Scientist: The target is a probable type II DNA modification enzyme from Vagococcus, possibly a single domain of it.

Target sequence: MMTKILENEWAYQKYFVMAHSQKEYLYIRQLFSTTNENLEEEFKEAILHAEQTPPTKGSLTNAYQHVWGYFKKCATSEEKEKFQALLNSLPLDEEDIRSFCQNLSIKYDKKYLLQSRILFPK

Starting nanobody: EVQLVESGGGLVQPGGSLRLSCTASGMGSGFKIMGWYRQAPGNQRELAATISLTGRTFYADSVKGRFTISRDKNTVYLQMNSLKPEDTAVYYCHLFNSPPGEEDYDYWGQGTQVTVSS

Co-folded model of the target and the binder:
Amino acid sequence: MMTKILENEWAYQKYFVMAHSQKEYLYIRQLFSTTNENLEEEFKEAILHAEQTPPTKGSLTNAYQHVWGYFKKCATSEEKEKFQALLNSLPLDEEDIRSFCQNLSIKYDKKYLLQSRILFPK
Amino acid sequence: EVQLVESGGGLVQPGGSLRLSCTASGMGSGFKIMGWYRQAPGNQRELAATISLTGRTFYADSVKGRFTISRDKNTVYLQMNSLKPEDTAVYYCHLFNSPPGEEDYDYWGQGTQVTVSS
């Protein structure tokens, strides 16, 4: 039960953590791939550290490219062009790419993204 | 084997309330979202509300403030208040399962009719 709860929490946090720190993203991914008695504590500490790490153009680009993967098969050419333009403008105006991806998630009913911190923080 | 058992539909006057329930069994590992979709005659099936295993919710704008999704273990509920004729639809329980390293799966209940009419 605890492991399933933490896995669901990681799904919520995943792209948010990636947007802040590839290092923390890889660390957390490794926590879930190995046996770890302190999984919950280490997971929570890593999330906190990611929250304190300012995003960069690189980390934001990486995260939003992964988010875009959910739209690749359904998006129009116009949506793809807009995504590329917004991606190229990072780190400036992250609110614009976030809003665009929020709208696409709703338009295309992307269930994973509707429950993802990077787009729909709770 | 995943099974979704739903109930609670019916006929109600505008302004009334209904409570839908759905019990899920046979769920595996992975990321799990449960929720309710609805389909009115002649329309596409649309999202009404979702809830994650950890209690995080998302609502369609058309139901926000009037519908409340909640869960108790493997049962999800949709409390529908201030019902309007526009809410008339077949309501489907939905489970989204995203197992690690595998394809995503959608599971659907049989549907329960909600009719809002004076």

Colleague: All structures and binding effects here are computed predictions, not measurements.

Scientist: Numbering each chain sequentially, what does the nanobody mutation Gly30→Asn do?

Colleague: It ranks far worse. Gly30, in CDR1, makes a backbone hydrogen bond to target Asn8, while the variant has no reliable docking. The loop may need glycine's flexibility.

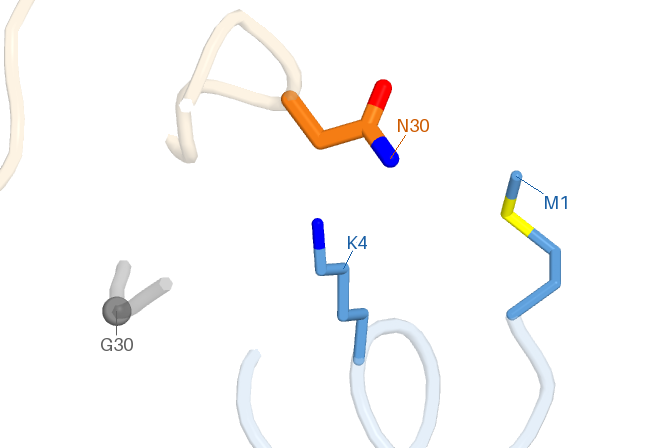
Gly30→Asn overlaid on the earlier pose near target Met1 and Lys4, with the old residue gray, the new orange and target residues blue. Throughout, dashed lines are the polar contacts of just the one model drawn; a bond that most other predictions lack is treated as absent in the text.

Scientist: And Ile33→Phe, in the same loop?

Colleague: That ranks much lower. Ile33 rests against target Gln115, but with phenylalanine the binder's placement becomes uncertain. The ring may be too bulky.

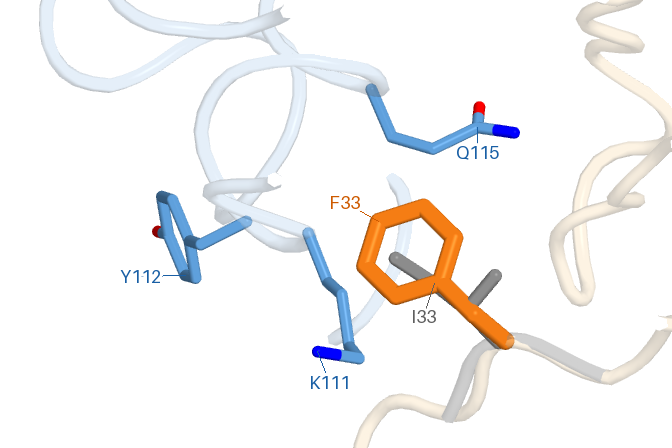
Ile33→Phe overlaid on the earlier pose, with target Lys111, Tyr112 and Gln115.

Scientist: What about Phe96→Val in CDR3?

Colleague: It is predicted to diminish binding greatly. Phe96 lies against target Lys111 and Tyr112, a surface that short valine probably cannot cover. No dependable complex emerges.

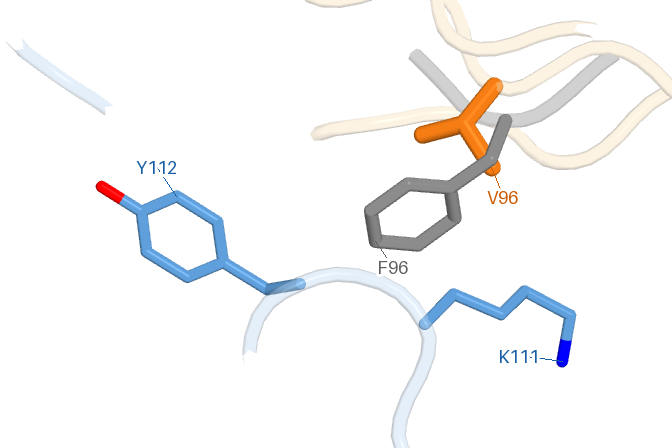
Phe96→Val overlaid on the earlier pose, with target Lys111 and Tyr112.

Scientist: Gly30→Pro together with Thr57→Val in CDR2?

Colleague: The pair ranks far worse. The original backbones hydrogen-bond to target Asn8 and Lys122, respectively, and the variant's docking is unresolved. Rigid proline could distort CDR1, though either mutation may be responsible.

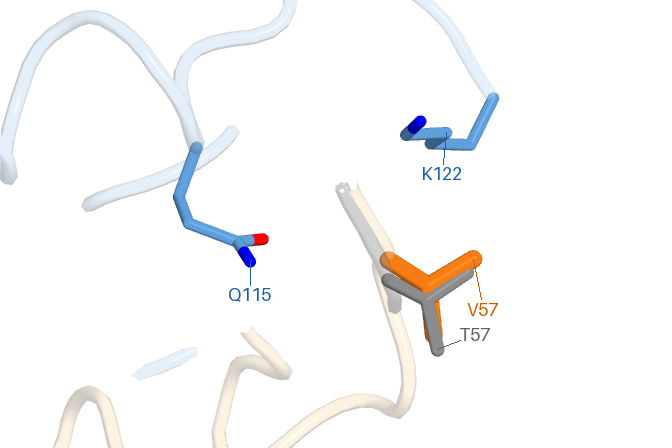
Thr57→Val overlaid on the earlier pose, with target Gln115 and Lys122.

Scientist: How do Phe31→Tyr and Phe96→Leu fare?

Colleague: Much lower in rank, without a trustworthy pose. Phe31, in CDR1, nestles among target Asn8, Ala11, Tyr112 and Gln115. A hydroxyl might crowd that site, while leucine removes the other ring touching Tyr112.

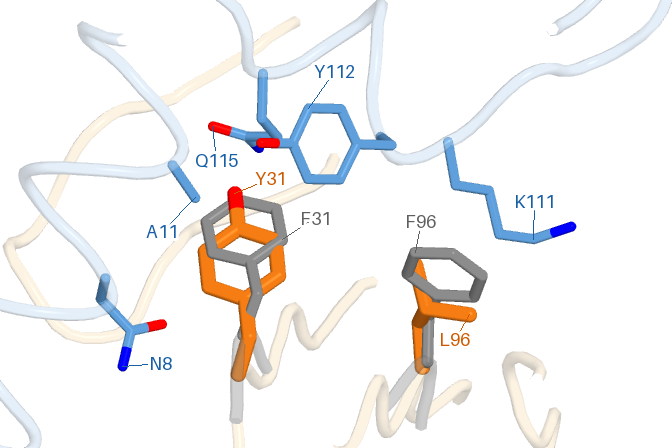
Phe31→Tyr and Phe96→Leu, with target Asn8, Ala11, Lys111, Tyr112 and Gln115.

Scientist: Suppose it's Phe31→Leu with Phe96→Leu?

Colleague: This too ranks far worse, and its placement is unreliable. Both rings flanking target Tyr112 are gone, suggesting that hydrophobic character alone is not enough.

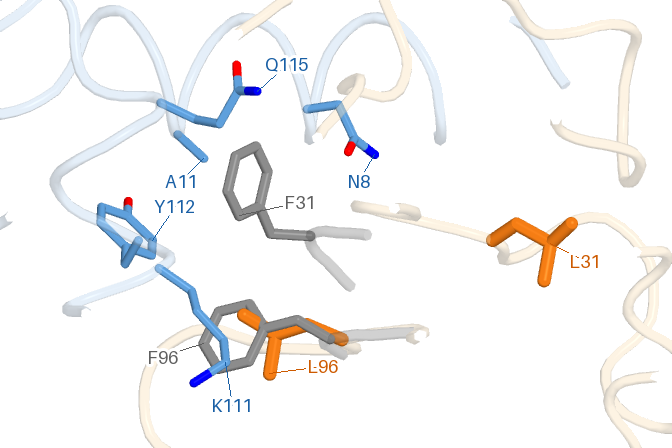
Phe31→Leu and Phe96→Leu overlaid on the earlier pose, with target Asn8, Ala11, Lys111, Tyr112 and Gln115.

Scientist: What happens with Arg56→Tyr in CDR2?

Colleague: The mutation is predicted to diminish binding sharply. Arg56 forms a salt bridge with target Glu9, leans on Tyr12 and Lys122, and hydrogen-bonds through its backbone to Gln115. Tyrosine yields no credible docking, perhaps because its long, rigid ring fits poorly.

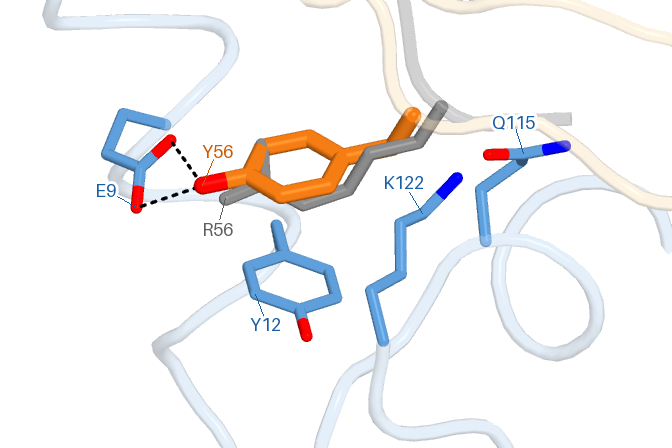
Arg56→Tyr, with target Glu9, Tyr12, Gln115 and Lys122.

Scientist: And Phe31→Leu with Thr57→Phe?

Colleague: That variant ranks worse. Leu31 keeps contact with target Asn8, Ala11 and Tyr112 but loses Gln115. Phe57 only grazes Gln115 and Lys122, without threonine's backbone hydrogen bond. Either loss could matter.

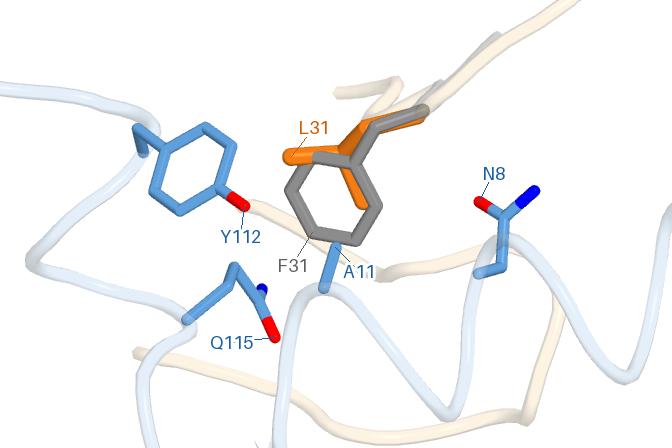
Phe31→Leu, with target Asn8, Ala11, Tyr112 and Gln115.

Scientist: What does Gly28→Ala do in CDR1?

Colleague: It ranks far lower, with no settled pose. Gly28 only brushes target Lys4, so contacts don't explain this. The loop may need a backbone shape that favors glycine.

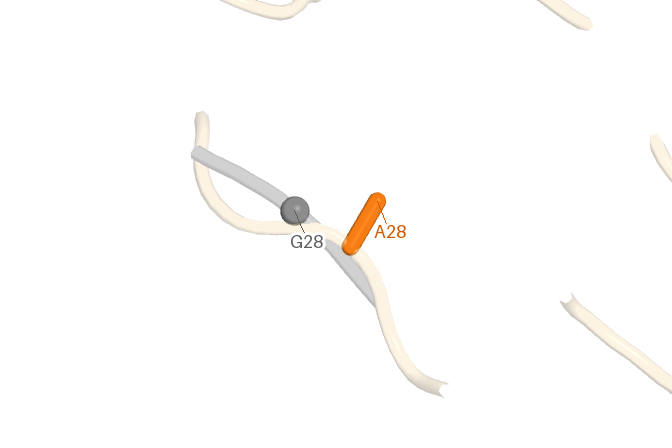
Gly28→Ala overlaid on the earlier pose, with no target residue close enough to draw.

Scientist: How about Thr54→Ser and Arg56→His, both in CDR2?

Colleague: Together they are predicted to boost binding greatly, and the variant becomes the template. Thr54 only skims target Ile5, Asn8 and Glu9, whereas Ser54 sits against Glu9 and hydrogen-bonds to it. His56 trades the salt bridge for a hydrogen bond and close contact with Glu9, keeping Tyr12 and Gln115 but not Lys122. Binder Gly30 loses its bond to Asn8. Compact hydrogen-bond donors seem to suit Glu9, though neither mutation is tested alone.

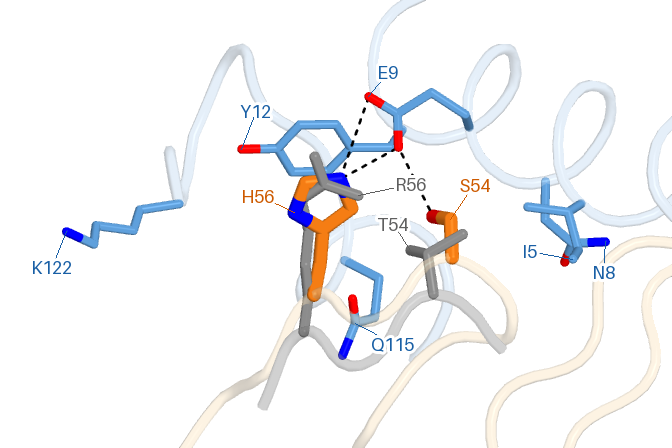
Arg56→His and Thr54→Ser, with target Ile5, Asn8, Glu9, Tyr12, Gln115 and Lys122.

Scientist: What about nearby Ile51→Leu with Ser52→Gly?

Colleague: They rank much worse than the new template. Both positions have only marginal contact with target Gln115, before and after, so the interface offers no explanation. They may support CDR2's shape.

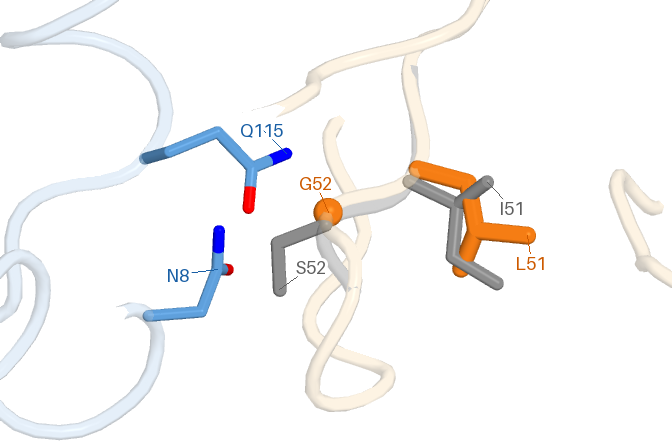
Ser52→Gly and Ile51→Leu, with target Asn8 and Gln115.

Scientist: And Ile33→Val?

Colleague: It ranks better and is carried forward. Val33 still rests against target Gln115, and binder Ser54 gains contact with target Asn8. Trimming a carbon may let the loops settle closer, consistent with phenylalanine's poor showing here.

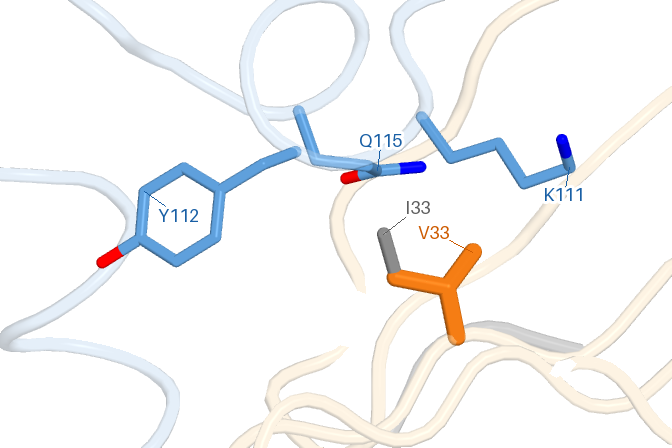
Ile33→Val, with target Lys111, Tyr112 and Gln115.

Scientist: Ser52→Gly combined with Ser54→Phe?

Colleague: The combination ranks far lower, and its docking is uncertain. Phenylalanine cannot supply Ser54's hydrogen bond to target Glu9 and may crowd Asn8. Gly52, replacing a serine at the edge of Gln115, could also contribute.

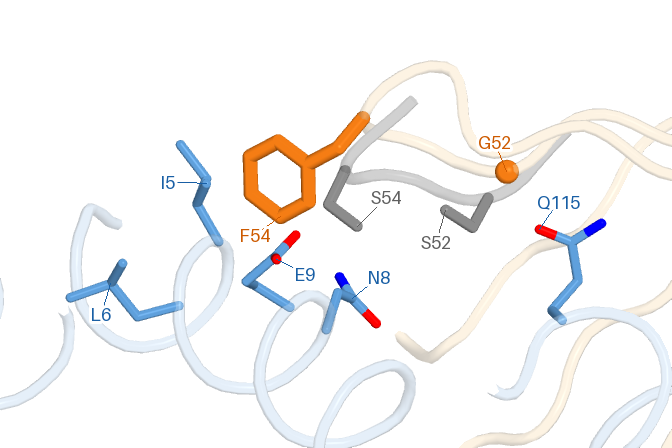
Ser54→Phe and Ser52→Gly, with target Ile5, Leu6, Asn8, Glu9 and Gln115.

Scientist: What of His94→Gln and Asp106→Gly in CDR3?

Colleague: They are predicted to diminish binding substantially. Gln94 touches target Lys111 as histidine does, and the binder's framework Tyr37 now joins it. But glycine abolishes Asp106's salt bridge to that lysine, plausibly the main cost.

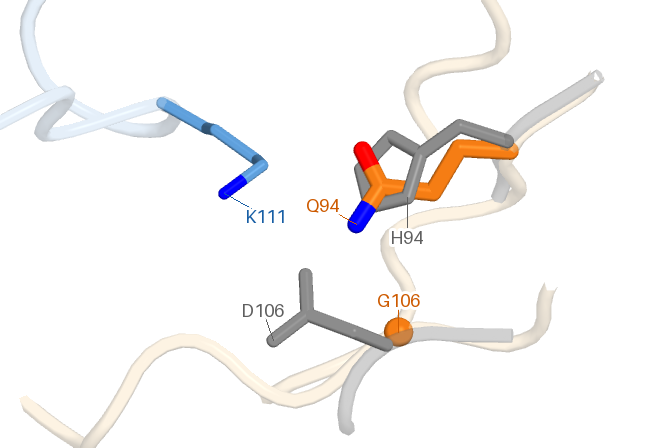
His94→Gln and Asp106→Gly, with target Lys111.

Scientist: How do Lys32→Tyr in CDR1 and Tyr105→Lys in CDR3 compare?

Colleague: The pair ranks higher, giving a new template. Tyr32 preserves the backbone hydrogen bond to target Asn8, and binder Gly28 gains one to target Lys4. Position 105 makes no lasting contact either way. Lys32 sits near Lys4 in the starting design, so removing its positive charge may help, but the mutations' shares are unknown.

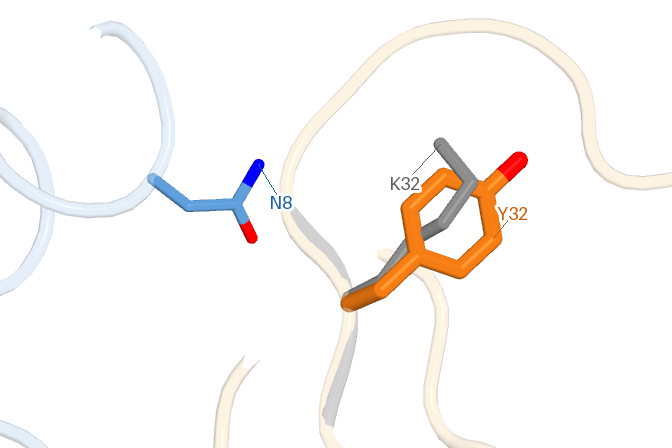
Lys32→Tyr, with target Asn8.

Scientist: And Ser54→Asn with Phe96→Tyr?

Colleague: That ranks far worse. Asn54 keeps serine's contacts and adds target Ile5, including a hydrogen bond to its backbone. Tyr96 still meets target Lys111 and Tyr112, while binder His56 loses its snug fit against target Glu9. These changes hardly explain so large a drop, though the bigger side chains may strain the fit.

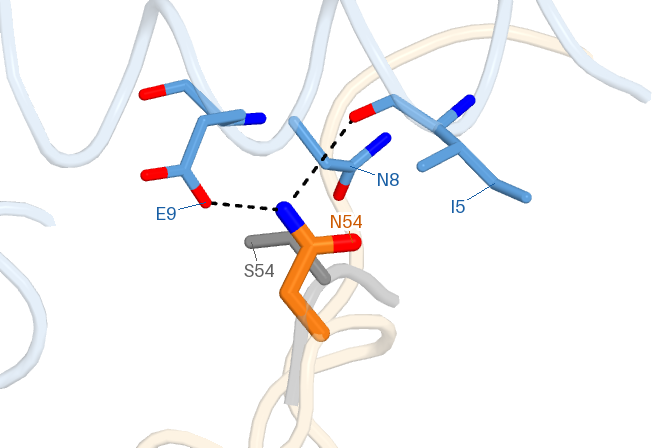
Ser54→Asn, with target Ile5, Asn8 and Glu9.

Scientist: What does Ser52→Asp with Leu53→Ile do?

Colleague: It ranks much lower, lacking a dependable pose. Leu53 lies against target Lys4 and Asn8, and isoleucine branches differently. Aspartate also puts a charge beside target Gln115. Either could unsettle CDR2.

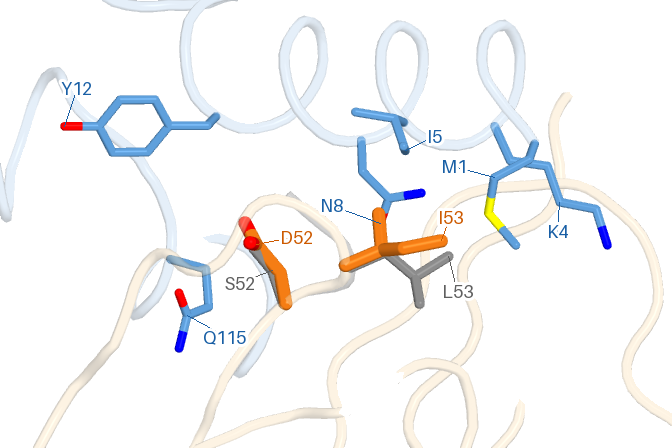
Leu53→Ile and Ser52→Asp, with target Met1, Lys4, Ile5, Asn8, Tyr12 and Gln115.

Scientist: And Ser52→Leu with Leu53→Gln?

Colleague: Those are predicted to diminish binding markedly, and the binder's position is again unclear. Leucine adds bulk near target Gln115, while glutamine makes the contact with Lys4 and Asn8 polar. Their effects cannot be separated.

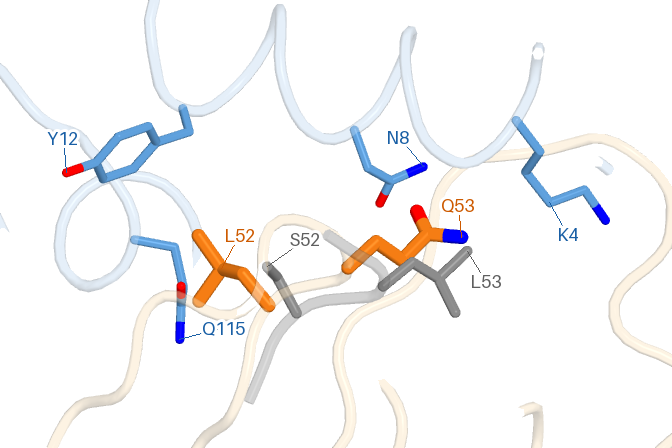
Leu53→Gln and Ser52→Leu overlaid on the earlier pose, with target Lys4, Asn8, Tyr12 and Gln115.

Scientist: Which design is best overall?

Colleague: The one carrying Lys32→Tyr, Ile33→Val, Thr54→Ser, Arg56→His and Tyr105→Lys. It ranks far better than the start, with a confidently predicted interface.

Final sequence: EVQLVESGGGLVQPGGSLRLSCTASGMGSGFYVMGWYRQAPGNQRELAATISLSGHTFYADSVKGRFTISRDKNTVYLQMNSLKPEDTAVYYCHLFNSPPGEEDKDYWGQGTQVTVSS

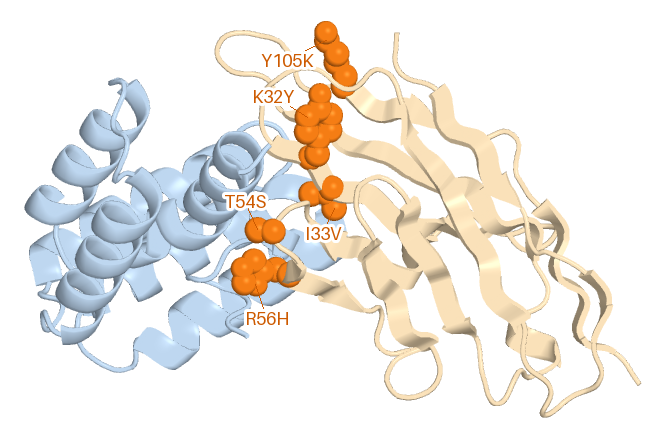
The final complex, with the target pale blue, the binder pale orange and side chains that differ from the start as orange spheres.

Scientist: So what does this target want from a binder?

Colleague: Along the target helix bearing Lys4, Asn8 and Glu9, the predictions favor backbone hydrogen bonds from binder Gly28, Gly30 and Tyr32, contact from Leu53, and the compact donors Ser54 and His56 facing Glu9. Around target Tyr112 and Gln115, they favor phenylalanines at binder positions 31 and 96 and a small hydrophobic residue at 33. Target Lys111 appears to want an acidic partner, binder Asp106, with His94 alongside.

Three binder contacts persist untested: Tyr37 with target Asp109, Thr50 with Gln115, and Phe58 with Ile106, Leu114 and Phe120.

The predictions argue against replacing the binder's Gly28 or Gly30, shrinking Phe96, or putting phenylalanine at 33 or tyrosine at 56. Changing Ser52, enlarging Ser54 and removing Asp106's charge also look unfavorable, though that evidence comes only from paired mutations.